# Reshaping a nanobody against an HPt domain

The surface this nanobody covers is a mostly helical face of an HPt domain-containing protein from Bacteriovoracales. It combines a nonpolar patch of alanine, phenylalanine and leucine with charged lysines and glutamates.

Target sequence: MEKSLNSHIQKLLPKFKESKKTEINYLLPKIATMQENELRQVLHKMAGSFSCYNFLKIGASLKAFEVDQDLDSKRHLVKKTLEEVLTEL

Starting nanobody: EVQLVESGGRLVRTGGSLRLSCAASGSTFSSRHYGWFRQAPGKEREVVALITKYGGVQWHADFVKGRFTISRDNAKNTVYLQMNSLKPEDTAVYYCAAVRLGSSDDYWGQGTQVTVSS

Here is the predicted structure of the unmutated complex.
Amino acid sequence: MEKSLNSHIQKLLPKFKESKKTEINYLLPKIATMQENELRQVLHKMAGSFSCYNFLKIGASLKAFEVDQDLDSKRHLVKKTLEEVLTEL
Amino acid sequence: EVQLVESGGRLVRTGGSLRLSCAASGSTFSSRHYGWFRQAPGKEREVVALITKYGGVQWHADFVKGRFTISRDNAKNTVYLQMNSLKPEDTAVYYCAAVRLGSSDDYWGQGTQVTVSS
């Protein structure tokens, strides 16, 4: 991640990453059993926050799941995606 | 490492359709995410569409939504971009890329020129 960010975002980036790691770790064991509409709401919020901090590919991948009509059958893939995000933050 | 070769770019009329192909070789195709990007003269490169290795989940930028569709064929190690209802502002060099979600460790093709005439 070598793109230039304004100084406000740069100062907040370490705390954003730490906050997102904590949030993802909390979410991972719940993905299989969450209500589908609740999972969509979490994906929506998370995609937006990642995009706001210029993690555009992460944001896009989560948004793609949020709008997928077959999300319920793809919960294991949401889990794999979030596990990849953890390794890259 | 991965090698990517785009093809299918050409001159088309406004309202026309075009399908771009991206042949991947070198590494396991199914283990990678892919995207299409474009760059017009004097402009920055922009992401057009993304398809993930996780069930082929697709994302499309708003400026192409409903007109362009990304897809992948794991048996042929090929990524496609179907482009419909083309406009002159779609004129650009289109690049295929093998990408990771959070890193800058991306592999790029050489690009294929798409030109849309009025």

Numbering runs sequentially along each chain, without an antibody scheme. All structures and effects here are computed predictions about the interface, not measurements.

At the start, the nanobody's CDR2 covers the nonpolar patch, while H33 in CDR1 hydrogen-bonds to target E84. CDR3 engages target K57 and E88, with salt bridges from D106 and R100 respectively. Each mutant is made from, and compared with, the best design so far, and all substitutions are in the nanobody.

## W59S and G102K

Together, W59S and G102K have a strongly negative predicted effect. W59 in CDR2 originally rests against target A60, and G102 in CDR3 grazes target I58 and E88. The mutant cannot be placed reliably. Losing the aromatic ring, crowding the glycine site, or both could be responsible.

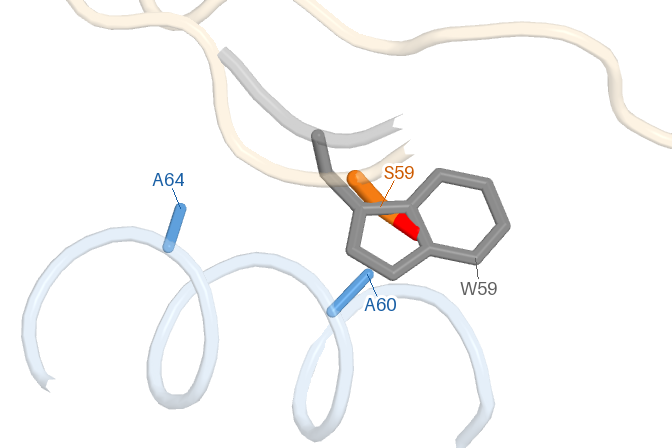
W59S overlaid on the earlier pose, with the old side chain gray, the new one orange, and target A60 and A64 blue. Throughout, dashed lines are the polar contacts of just the one model drawn; the text follows the consensus of the predictions, so the two can differ.

## L101V

The predicted effect of L101V is strongly negative. This CDR3 leucine lies against target K57, S61 and E84, and with valine no dependable binding arrangement emerges. Valine is shorter and branches nearer the backbone, so it probably cannot fill the same space.

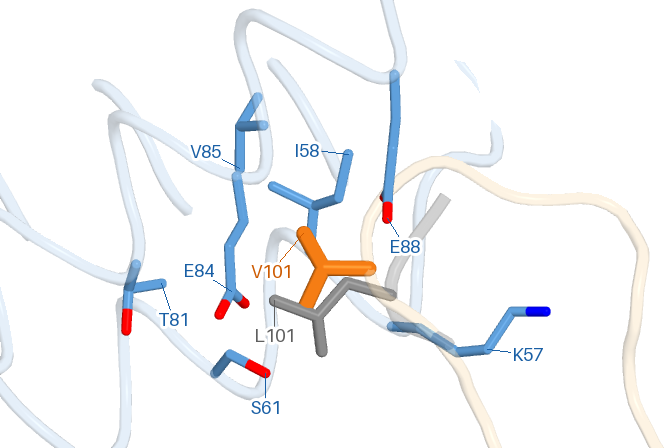
L101V among target residues including K57, S61 and E84.

## Y54R

For Y54R, the prediction is sharply negative. The CDR2 tyrosine lies across target L77, K80 and T81 and hydrogen-bonds to E84, whereas the mutant's position is uncertain. Arginine could in principle pair with glutamate, but it lacks the ring and may be repelled by target K80.

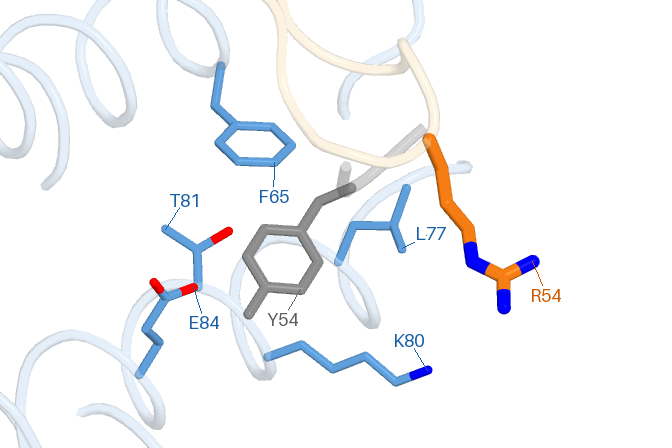
Y54R overlaid on the earlier pose, near target L77, K80, T81 and E84.

## K53R

K53R is essentially neutral in its predicted effect and is not kept. In CDR2, arginine turns a marginal contact with target E84 into a salt bridge. Nanobody H33 also settles against E84, and a backbone hydrogen bond to target E88 passes from S103 to L101. An added salt bridge need not bring a net gain, perhaps because pairing charges means stripping away water.

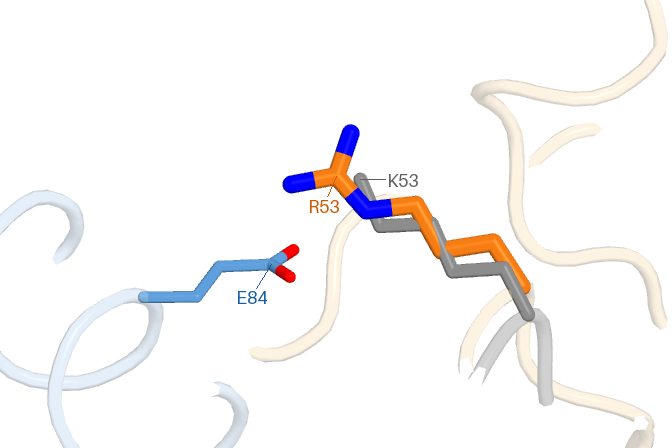
K53R beside target E84.

## G55H and V99E

Combining G55H with V99E gives a strongly negative predicted effect. Beforehand, G55 in CDR2 skims target L77 and V99 in CDR3 leans on target K57. Afterward, no convincing complex is modelled. Histidine may be too bulky, or glutamate may disturb the pairing of nanobody D106 with K57.

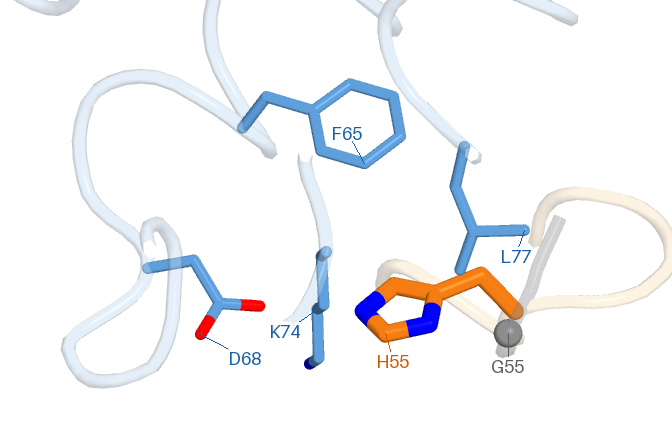
G55H overlaid on the earlier pose, near target F65, D68, K74 and L77.

## Y54W and R100N

The predicted effect of Y54W with R100N is negative. Besides replacing the tyrosine, this mutant removes the CDR3 arginine that lies along target E88 and forms a salt bridge with it. Its own contacts are unresolved. Tryptophan lacks tyrosine's hydroxyl and asparagine is short and uncharged, so either could contribute.

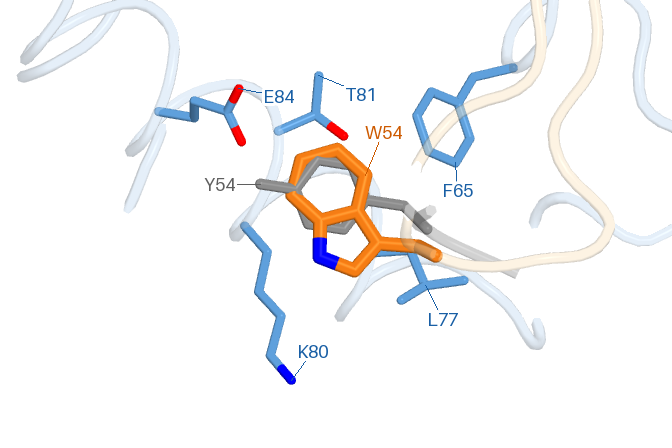
Y54W with target F65, L77, K80, T81 and E84.

## Y54A and L101T

Y54A plus L101T comes out strongly negative in the prediction. Both original side chains contact target E84 and its surroundings, and the mutant has no trustworthy placement. Shrinking them probably removes packing from CDR2 and CDR3 at once.

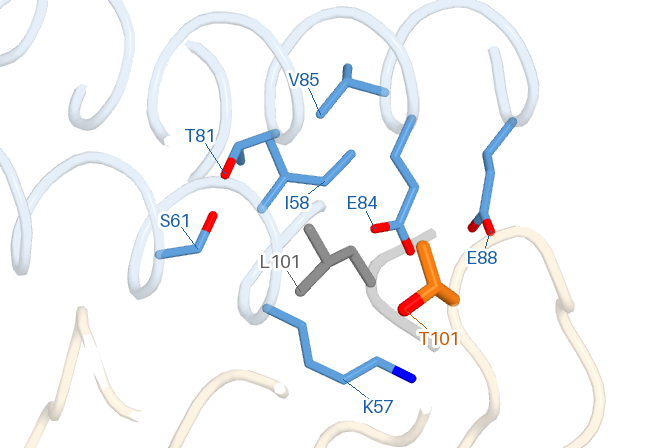
L101T overlaid on the earlier pose, near target K57, S61 and E84.

## H33N and G55E

A negative predicted effect follows from H33N and G55E. They replace the histidine that bonds to target E84 and the glycine near target L77, leaving the binding geometry in doubt. Asparagine may fall short of E84, while glutamate may sit poorly beside a leucine.

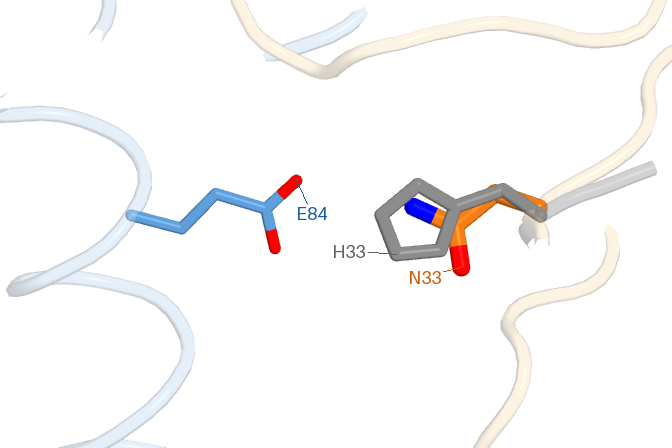
H33N beside target E84.

## Q58T

With Q58T, the predicted effect is about neutral. Either side chain at this CDR2 position only brushes target A64, which may explain the tolerance. Nanobody S103 loses its backbone hydrogen bond to target E88 at little apparent cost. The starting nanobody remains the best design so far.

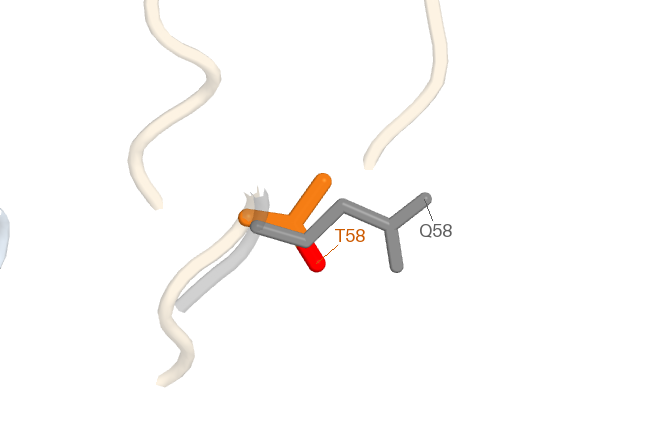
Q58T, with no target residue close enough to be drawn.

## Q58A and R100K

Q58A and R100K together have a positive predicted effect, and both are carried forward. A58 still hardly meets target A64. K100 keeps the backbone hydrogen bond to target K57 but gives up arginine's packing and salt bridge with E88. Elsewhere, nanobody H33 gains packing against target E84, and S103 loses its backbone bond to E88. These contacts do not readily explain the gain, and neither substitution can be credited alone.

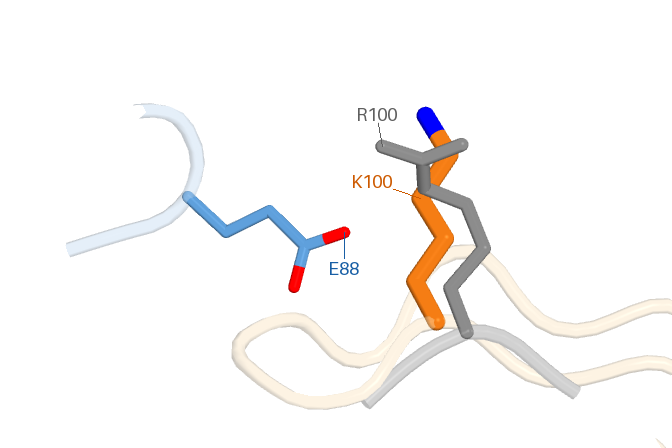
R100K beside target E88.

## Y54G and S103R

The prediction for Y54G with S103R is heavily negative. Glycine removes the ring that covers target L77, K80 and T81, while arginine puts a positive charge where CDR3 makes a backbone hydrogen bond to target K57. Either could explain why the mutant finds no clear position.

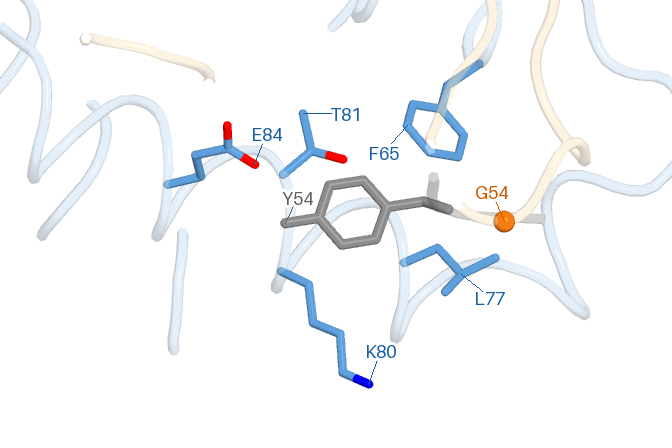
Y54G overlaid on the earlier pose, near target L77, K80, T81 and E84.

## T52L

T52L has a positive predicted effect and joins Q58A and R100K in the best design so far. Threonine at this CDR2 position scarcely reaches target S61, whereas leucine fits against both S61 and F65. Nanobody K53 also gains a salt bridge with target E84. The longer, nonpolar side chain plausibly fills spare room beside the phenylalanine ring.

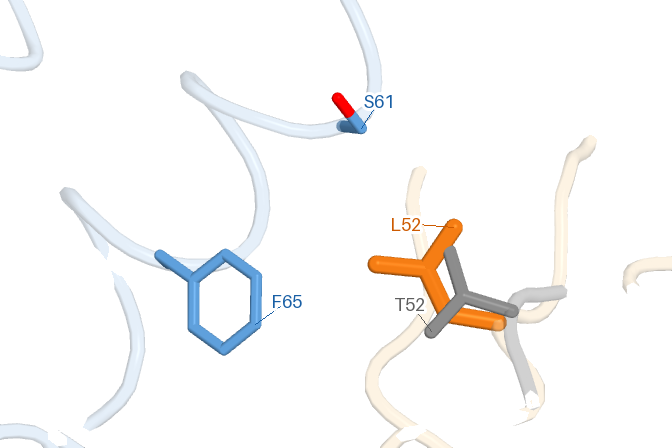
T52L with target S61 and F65.

## H33M and Y54R

Pairing H33M with Y54R is strongly negative in predicted effect. Both original residues hydrogen-bond to target E84, and the mutant yields no reliable complex. Methionine cannot replace histidine's bond, but Y54R fares very poorly alone, so methionine's share is unclear.

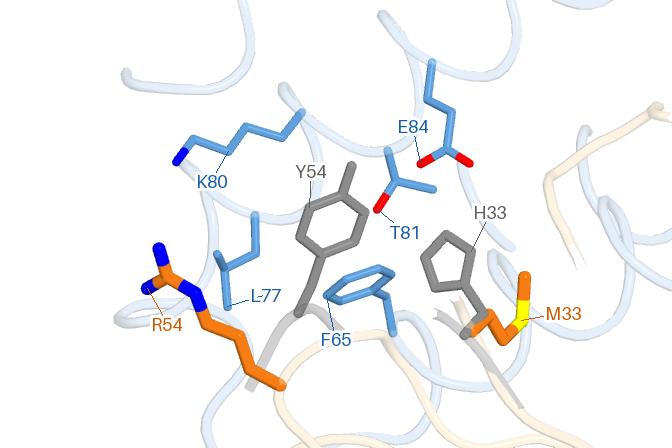
Y54R and H33M overlaid on the earlier pose, near target L77, K80, T81 and E84.

## L50Y

L50Y produces a large negative predicted effect. The CDR2 leucine makes only glancing contact with target K57 and A60. Tyrosine presses against both, but nanobody K53 loses its salt bridge to target E84. The ring may act as a wedge, adding local contact while disturbing the wider fit.

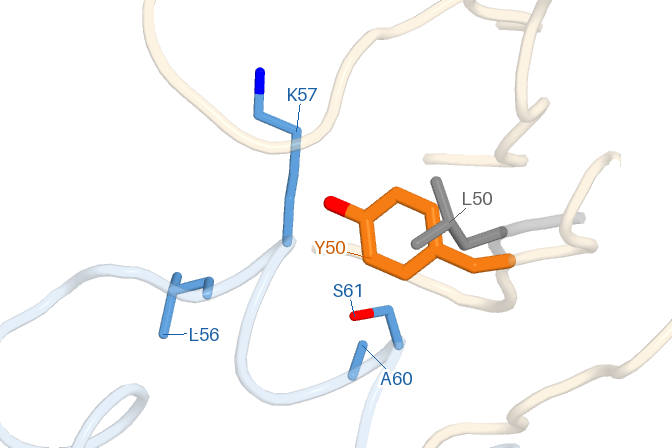
L50Y with target L56, K57, A60 and S61.

## G102R and S103T

For G102R with S103T, the predicted effect is negative. In the best design so far, G102 and S103 make backbone hydrogen bonds to target E88 and K57 respectively. R102 takes over the K57 bond, lies against E88 and bonds to its backbone. T103 instead touches target E2, and nanobody L101 loses its backbone bond to E88. This rearrangement of CDR3 seems to cost more than arginine adds.

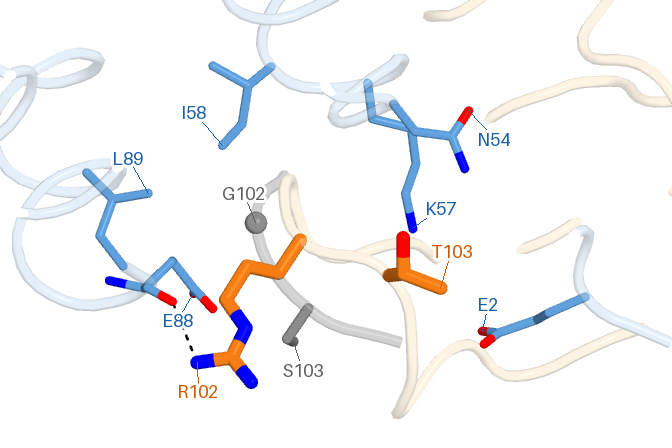
G102R and S103T among target residues including E2, K57 and E88.

## Y54R and V57D

Y54R and V57D give a strongly negative predicted effect. V57 in CDR2 normally nestles against target A64 and F65, and the mutant's placement is unreliable. Aspartate probably suits that nonpolar patch poorly, although Y54R alone could account for the result.

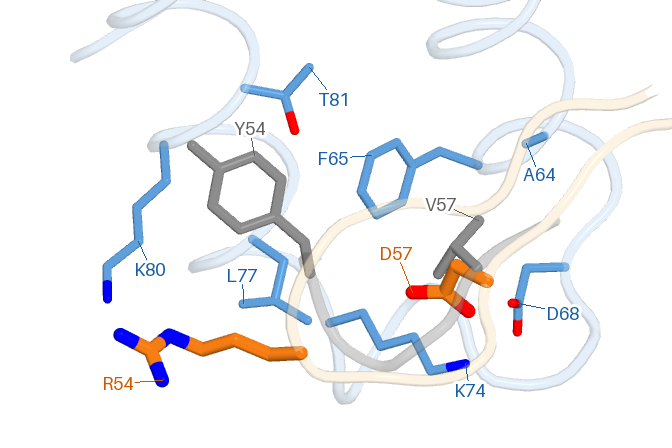
V57D and Y54R overlaid on the earlier pose, near target A64, F65, L77 and K80.

## The resulting design

The best design overall carries T52L, Q58A and R100K. It is predicted to be far better than the start, with moderate confidence in its modelled interface.

Final sequence: EVQLVESGGRLVRTGGSLRLSCAASGSTFSSRHYGWFRQAPGKEREVVALILKYGGVAWHADFVKGRFTISRDNAKNTVYLQMNSLKPEDTAVYYCAAVKLGSSDDYWGQGTQVTVSS

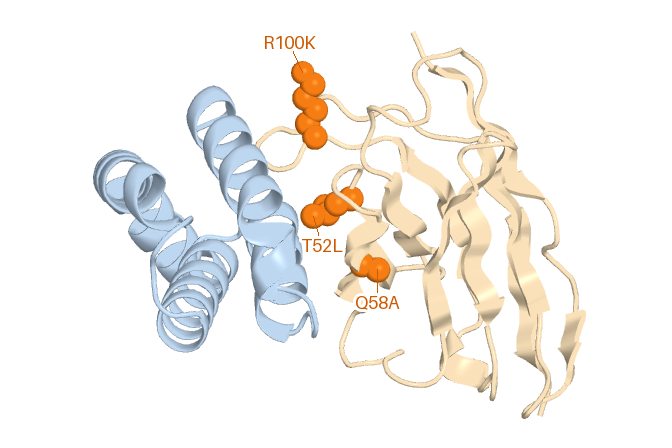
The final complex, with the target pale blue, the nanobody pale orange, and side chains that differ from the start as orange spheres.

## What this target wants from a binder

The predictions favor nonpolar and aromatic packing from CDR2: L52 against target S61 and F65, V57 against A64 and F65, and W59 against A60 and K63. Tyrosine is preferred at nanobody position 54, where it covers target L77, K80 and T81 and bonds to E84. Every mutant replacing it fares worse, though only Y54R is tested alone.

Around the target's charges, they favor hydrogen bonds and complementary charge. Nanobody H33 and K53 meet target E84, and D106 pairs with target K57. CDR3 does best with leucine at 101 and small residues at 102 and 103, making backbone bonds to target E88 and K57. K100, which rests against E88 in the final model, is favored in combination with A58.

The predictions argue against shortening nanobody L101 or placing a bulky ring at 50. More tentatively, since the evidence comes from paired substitutions, they also disfavor new charges at 55, 57, 99, 102 and 103. Extra contacts appear to help only when the surrounding fit is preserved.